Designing a minibinder against a crustacean fatty-acid binding protein

The surface covered by the binder was a methionine-rich helix and its neighboring loops on a cytosolic fatty-acid binding protein domain from Eucarida. The binder was a helical miniprotein of 74 residues. All structures and binding outcomes here were computed, and none was measured in an assay.

Target sequence: MRPIAIVSPSSSDASLLPGCSYPSTKMAKIAGTFNMTSSEGFDDFMKEIGVGMMMRKLGSTSKPEVTFAQKGDEWTMKTSTAMKTTEIKFMLGQEFDESTVDGRECKTTFTMEGDNLVQLQKSKGKEVKYTRSFSDTEMTMVCESNGVKCSRVYKRA

Starting binder sequence: SQEESEVKFLKALVDKAKGLPNEAIKEILKFLFSLIAEVKDDPGSKKLFKLFKKLVKRLKKLLKKRKKEEKKNQ

Co-folded model of the target and the binder:
């Protein structure tokens, strides 16, 4: 007498291409170029994370352009102002060393939390979190550290 | 120090202004005016205040010179 085999349908096709992640439909909205249109609470947020006075004023008077581009599993985030261009590269879920414009040396991860791209920066005794949400027309970045929040809105170019 | 590093950055930014378009120079001026506003009521920042005003004067002079050159070439 043979036992009845219990077959659970399970399908995992992740092994077709090594190193590939499975983007959600909302991840397709991350790629693109975004130009800042509004900023609220940014000076107080920068004070909270220890940004010096001159860099705070640079941040407050700048209207950055942010470009996200993907090549395989590697993302590039390019931030451009009239005064400075920076670029970081990342893979989702993989920690890397980030030297910030304001001089912090951070262990940084980018992850997806729901449909949002979350950047978590860890330095000595501090955590800084940037939560970016995306639509067909906008990117909204919420900056948070130690209960201090700001919101910066960008229009998709 | 953080202040010394930021002053060095600021001086370098203004030194590079000769190679920037007018719109970028105007954004640097907006930034410098915000620095002036921040420090003008702080007696401990008198040296910074003077530096910022000097840098503003340099950039305004650069824009004025460019405007004259544009008129001559019309």
């Amino acid at each position: 007498m043979r036992p009845i085999a219990i077959v659970s349908p399970s399908s995992s096709d992740a092994s077709l291409l090594p190193g590939c992640s499975y983007p959600s439909t909302k991840m397709a909205k991350i790629a693109g170029t975004f130009n800042m249109t509004s900023s609220e609470g940014f000076d107080d947020f920068m004070k909270e994370i220890g940004v010096g006075m001159m860099m705070r004023k640079l941040g407050s008077t700048s209207k950055p352009e942010v470009t996200f581009a993907q090549k395989g599993d590697e993302w590039t985030m390019k931030t451009s102002t009239a005064m400075k261009t920076t670029e970081i590269k990342f893979m989702l879920g993989q920690e890397f060393d980030e030297s910030t414009v304001d001089g912090r040396e951070c262990k940084t991860t980018f992850t997806m939390e729901g449909d949002n791209l979350v950047q978590l920066q860890k330095s000595k005794g501090k955590e800084v979190k940037y939560t970016r949400s995306f639509s067909d027309t906008e990117m909204t970045m919420v900056c948070e550290s130690n209960g201090v929040k700001c919101s910066r809105v960008y229009k998709r170019a | 120090s953080q202040e010394e590093s930021e002053v060095k950055f600021l001086k370098a930014l203004v030194d590079k202004a000769k190679g920037l378009p007018n719109e970028a120079i105007k954004e640097i001026l907006k930034f410098l005016f915000s620095l002036i506003a921040e420090v003008k009521d702080d007696p401990g920042s008198k040296k910074l205040f003077k530096l910022f005003k000097k840098l503003v004067k340099r950039l305004k002079k650069l824009l004025k010179k460019r405007k004259k050159e544009e008129k001559k070439n019309q």

The target's helix presented M53, M54, M55, K57, L58 and T61, while its loops contributed G50, G52, A82 and M83. The binder began with its first two helices across this patch and its third touching M53 and M54. Each mutant was built on the best binder so far, called the working design.

Relative to the starting design, L35->A made the predicted interaction much weaker. In the binder's second helix, L35 had lain against the target's M53, M54 and K57, and the mutant had no reliable docked position. Alanine was probably too short to fill this hydrophobic space.

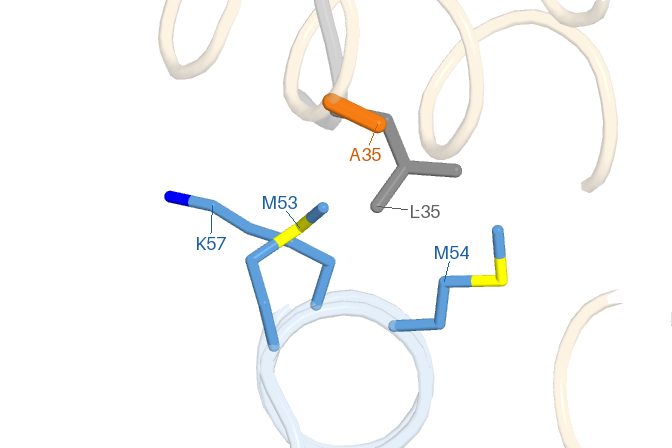
L35->A beside the target's M53, M54 and K57, with the old side chain gray, the new one orange and target residues blue. These views use one predicted model apiece and draw its polar contacts as dashes; the text counts only contacts that most of the models share.

F9->M/S34->K/L35->F yielded a binder predicted to grip the target far less firmly. Previously F9, in the first helix, had touched the target's M55 and L58, and S34 and L35 had both met its K57. The mutant could not be placed with confidence. Charge repulsion from lysine or crowding by phenylalanine was plausible, but neither was tested alone.

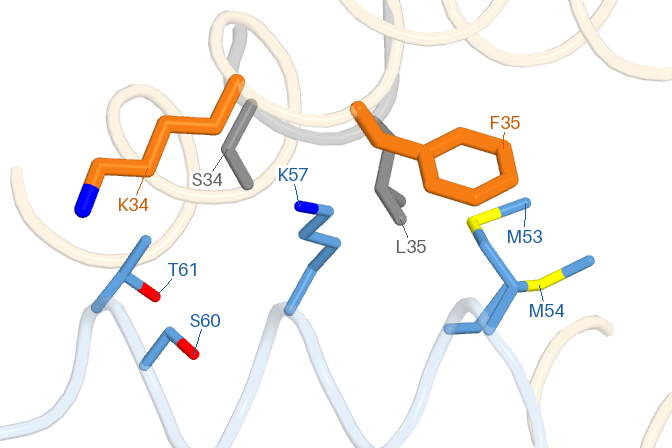
L35->F and S34->K laid onto the earlier pose, near target residues M53, M54, K57 and T61.

When E38->I was introduced, predicted binding declined sharply. Isoleucine, in the second helix, still touched the target's M53 and K57 but could not form glutamate's salt bridge with K57. The binder's V7 and L35 also lost contact with M54 and M53, respectively. Nonpolar contact apparently could not replace the charge pair.

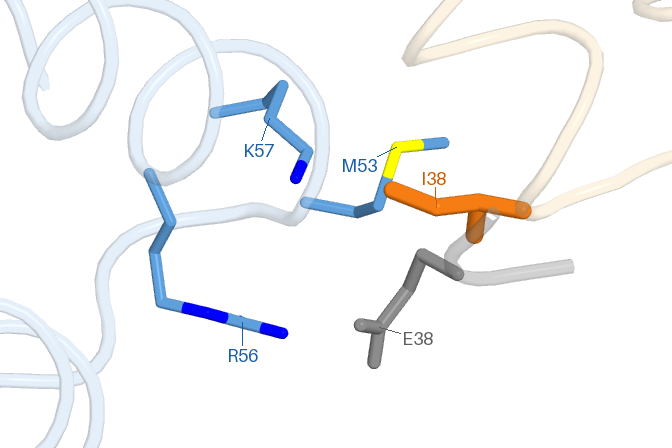
E38->I near the target's M53, R56 and K57.

For the S34->W mutant, predicted affinity fell steeply. Serine had touched only the target's K57, and tryptophan reached M53 as well. However, the binder's L35 lost K57, E38 lost M53 and V7 lost M54. The large ring seemed to displace its neighbors, a cost that new hydrogen bonds from the binder's E6 did not offset.

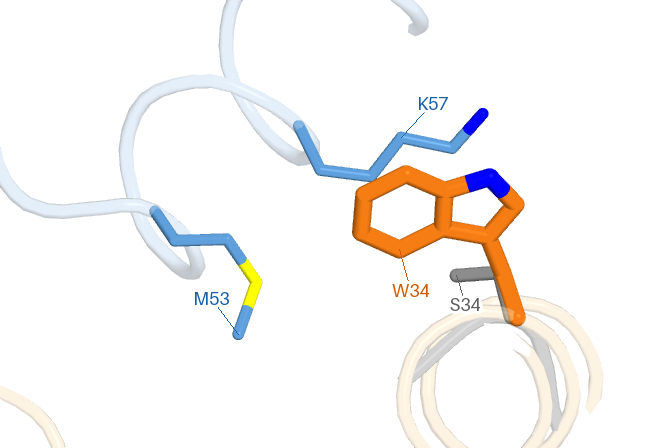
S34->W near the target's M53 and K57, with the old binder laid onto the new pose.

L20->K was a predicted gain for binding. In the loop between the binder's first two helices, leucine had made no lasting contact, whereas lysine hydrogen-bonded to the backbone of the target's A82. Its long, amine-tipped side chain was well suited to reaching an exposed carbonyl. This mutant became the working design.

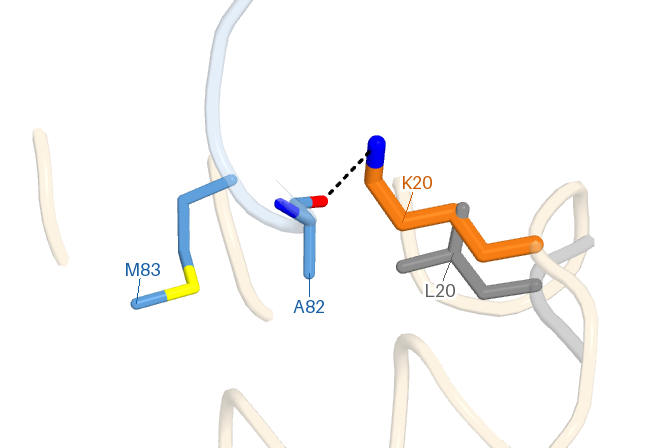
L20->K near the target's A82 and M83.

Relative to the working design, E27->K/I28->L/F52->H made the modelled interaction much weaker. E27 and I28 of the second helix had rested on the target's A82 and M83, and F52 of the third on M54. No dependable pose emerged, so the effects of the charge reversal, altered branching and more polar ring could not be separated.

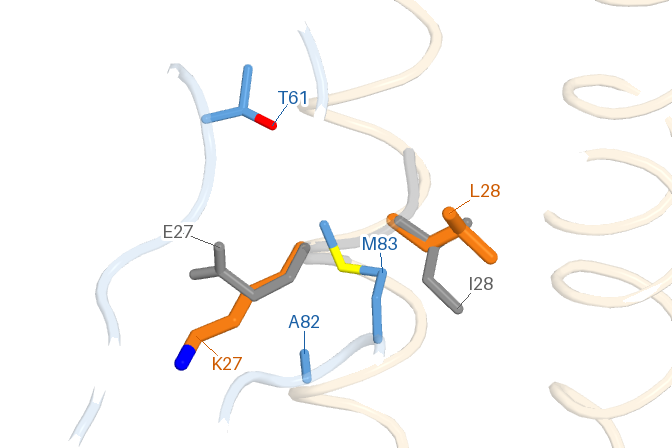
E27->K and I28->L laid onto the earlier pose, near target residues T61, A82 and M83.

E38->R yielded a binder expected to hold the target far less firmly. It put a positive charge where glutamate had paired with the target's K57, and the docking became uncertain. Together with the isoleucine result, this suggested that the position needed a negative charge.

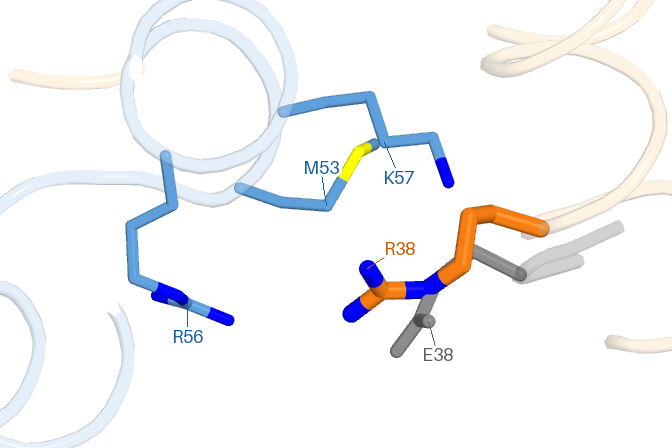
E38->R near the target's M53, R56 and K57.

With A24->D, predicted binding improved. Alanine, early in the second helix, had only grazed the target's A82, while aspartate settled against it. A slightly longer side chain probably closed a gap, and acidic residues also tend to stabilize the start of a helix. D24 joined K20 in the working design.

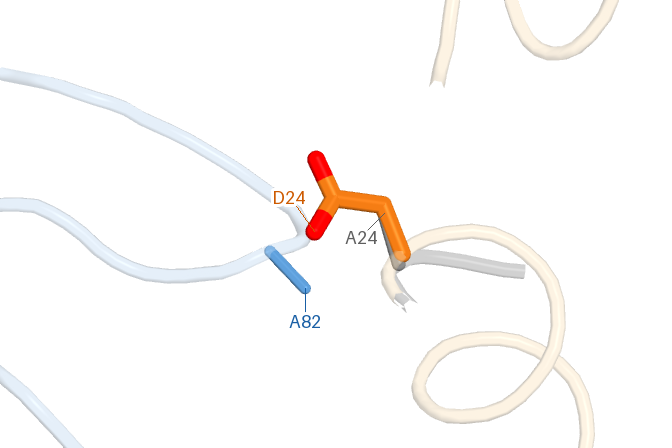
A24->D beside the target's A82.

For the E27->V mutant, computed affinity held about steady. Valine touched the target's A82 as glutamate had, and the binder's F31 gained contact with T61. The negative charge here therefore seemed dispensable, but the working design kept E27.

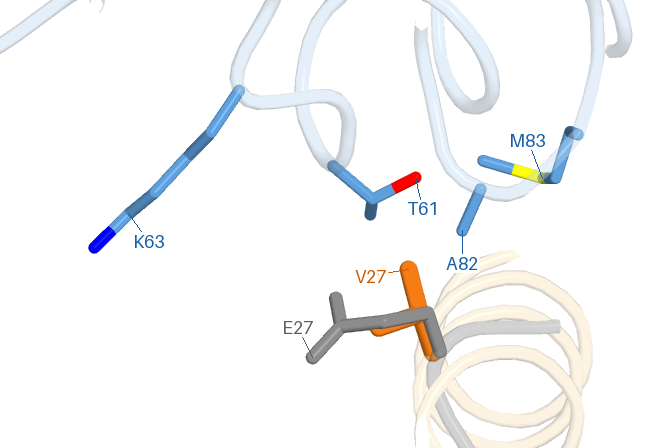
E27->V among the target's T61, K63, A82 and M83.

I28->D was a large predicted loss. Isoleucine had nestled against the target's M83, which aspartate scarcely reached. The binder also lost the K20 hydrogen bond to A82, the E6 hydrogen bond to M54 and the V7 contact with M54. A charge in this nonpolar spot probably unsettled the whole fit.

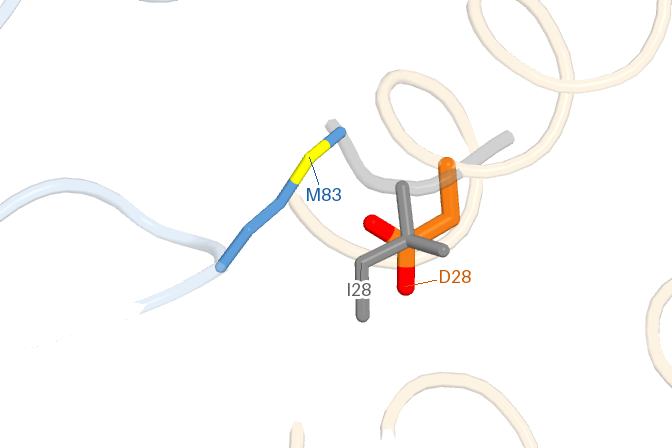
I28->D beside the target's M83.

Compared with the working design, D24->Y made the predicted interaction weaker. Tyrosine kept aspartate's contact with the target's A82 and added M83, but the binder's K20 lost its hydrogen bond. The site appeared to have room for aspartate, though not for a ring alongside that bond.

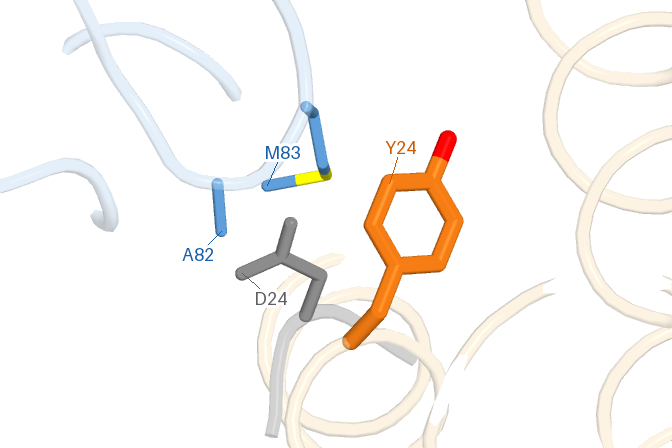
D24->Y near the target's A82 and M83.

L48->F gave a binder predicted to grip less firmly. Both leucine and phenylalanine, in the third helix, touched the target's M54, so the contacts did not explain the decline.

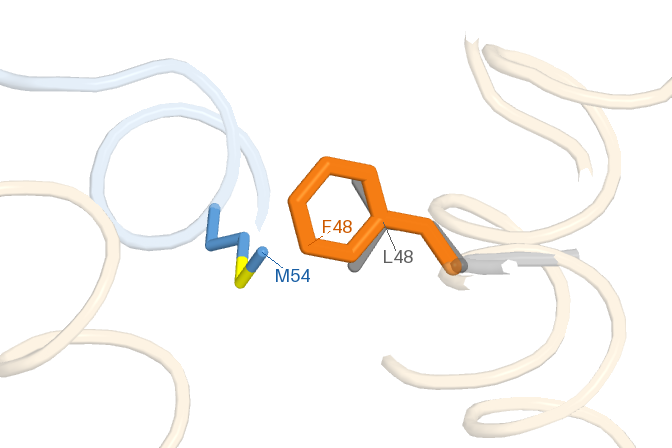
L48->F beside the target's M54.

When F31->A/S34->D/G44->L was introduced, modelled binding improved. In the second helix, F31 had touched the target's K57, L58 and M83, whereas alanine met L58 and T61. Position 34 only brushed K57 and T61 before and after, and loop position 44 made no steady contact. The binder's L10 and L13 now reached L58 and its E6 hydrogen-bonded to the M55 backbone, although I28 left M83 and L48 left M54. Removing the ring may have let the first helix close in, but no replacement could be credited alone. All three entered the working design.

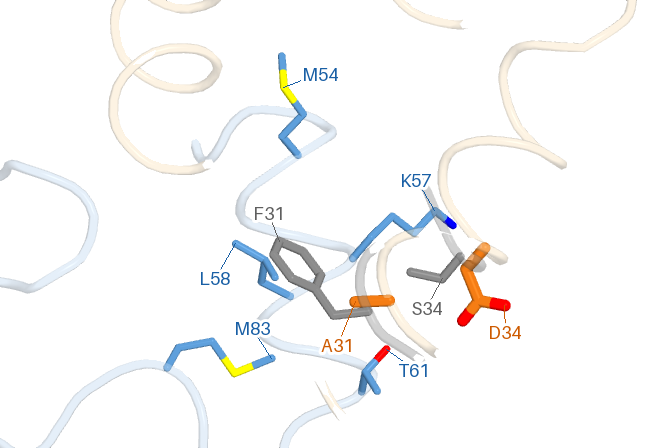
F31->A and S34->D near the target's M54, K57, L58, T61 and M83.

For the F9->Y mutant, predicted affinity was about the same. Tyrosine lay on the target's M55 and L58 just as phenylalanine had, suggesting that the shared ring made the contact and the hydroxyl added little. F9 was retained.

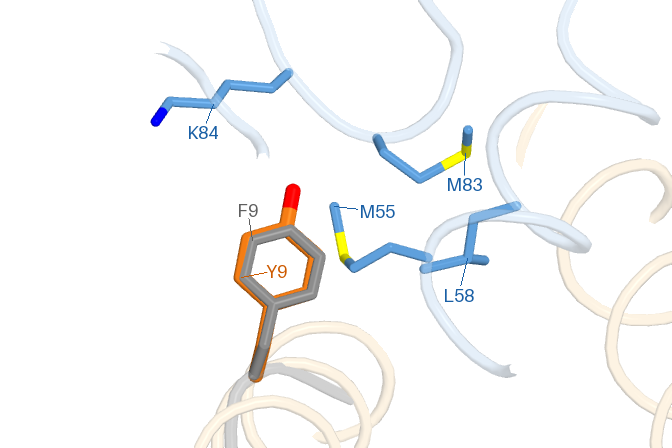
F9->Y near the target's M55, L58, M83 and K84.

L10->F/L13->Y/E27->I was a predicted loss for binding. Binder position 10 kept the target's M54 and L58, and position 27 kept T61 and A82. L13 had sat against L58 and M83, but tyrosine only skimmed A82 and M83. The K20 hydrogen bond disappeared, while the binder's F9 and I28 gained M83. Extra bulk in the first helix may have shifted the fit, though no replacement was isolated.

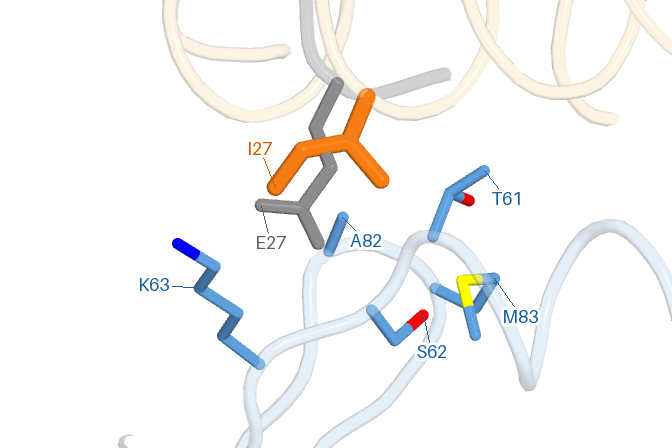
E27->I near the target's T61, K63, A82 and M83.

Against the working design, K20->E/K30->H/A31->W made the computed interaction far weaker. K20 had bonded to the target's A82, K30 had just reached T61, and A31 had met L58 and T61. The mutant found no convincing pose. Glutamate could not donate lysine's hydrogen bond, and tryptophan may have crowded L58, but either explanation remained an inference.

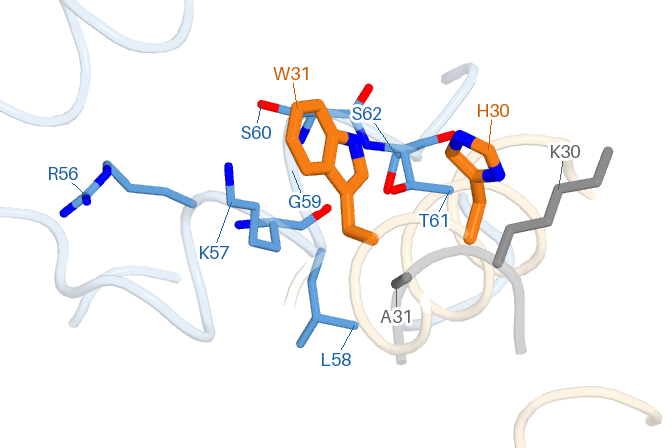
A31->W and K30->H laid onto the earlier pose, near target residues K57, L58 and T61.

A31->T yielded a binder expected to grip less firmly. Threonine kept alanine's contact with the target's L58, added K57 and hydrogen-bonded to T61, yet the binder's L13 lost L58. Even a small branched side chain apparently held the first helix away, so A31 stayed.

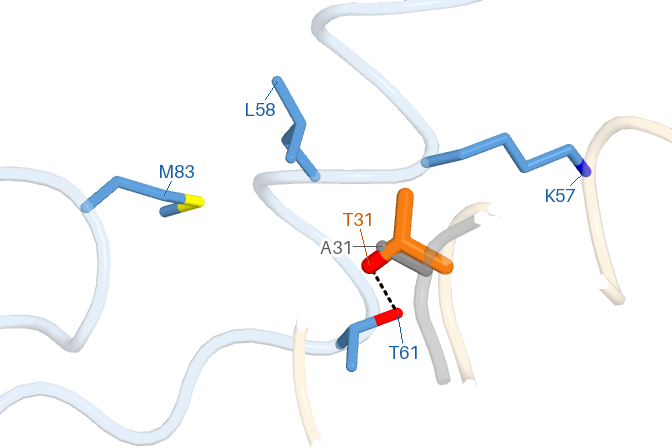
A31->T among the target's K57, L58, T61 and M83.

The best design overall carried L20->K/A24->D/F31->A/S34->D/G44->L. It was predicted to bind far better than the start, with a confidently modelled interface.

Final binder sequence: SQEESEVKFLKALVDKAKGKPNEDIKEILKALFDLIAEVKDDPLSKKLFKLFKKLVKRLKKLLKKRKKEEKKNQ

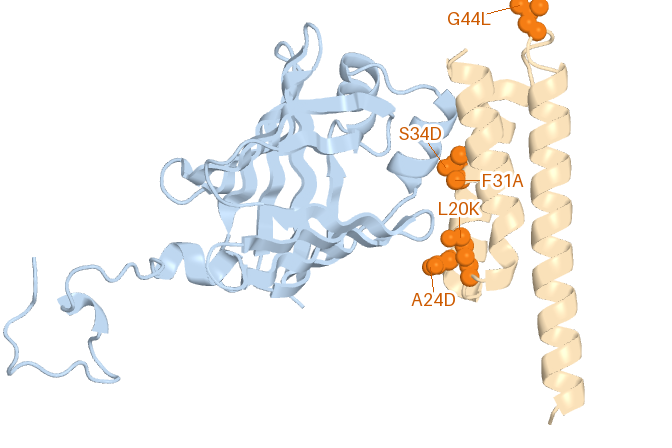
The final complex, with the target pale blue, the binder pale orange and side chains that differ from the start as orange spheres.

The predictions favored hydrophobic cover for the target's M53, M54, M55 and L58, supplied by the binder's V7, F9, L10, L13, L35, V39 and F52. Position 35 suited leucine, and position 9 accepted phenylalanine or tyrosine. Alanine at 31 did better than threonine and seemed to leave room for the binder's leucines around L58.

Around this core, the predictions favored an acid at binder position 38 for the target's K57, and lysine at 20 with aspartate at 24 for its A82. The binder's Q2 and E6 hydrogen-bonded to the target's backbone at the start of the methionine-rich helix and in the preceding loop, while position 27 tolerated valine. The replacements to avoid were alanine at 35, loss of the acid at 38, aspartate at 28, and the aromatic rings tried at 24, 34 and 48. An added contact tended not to pay when it displaced an existing one.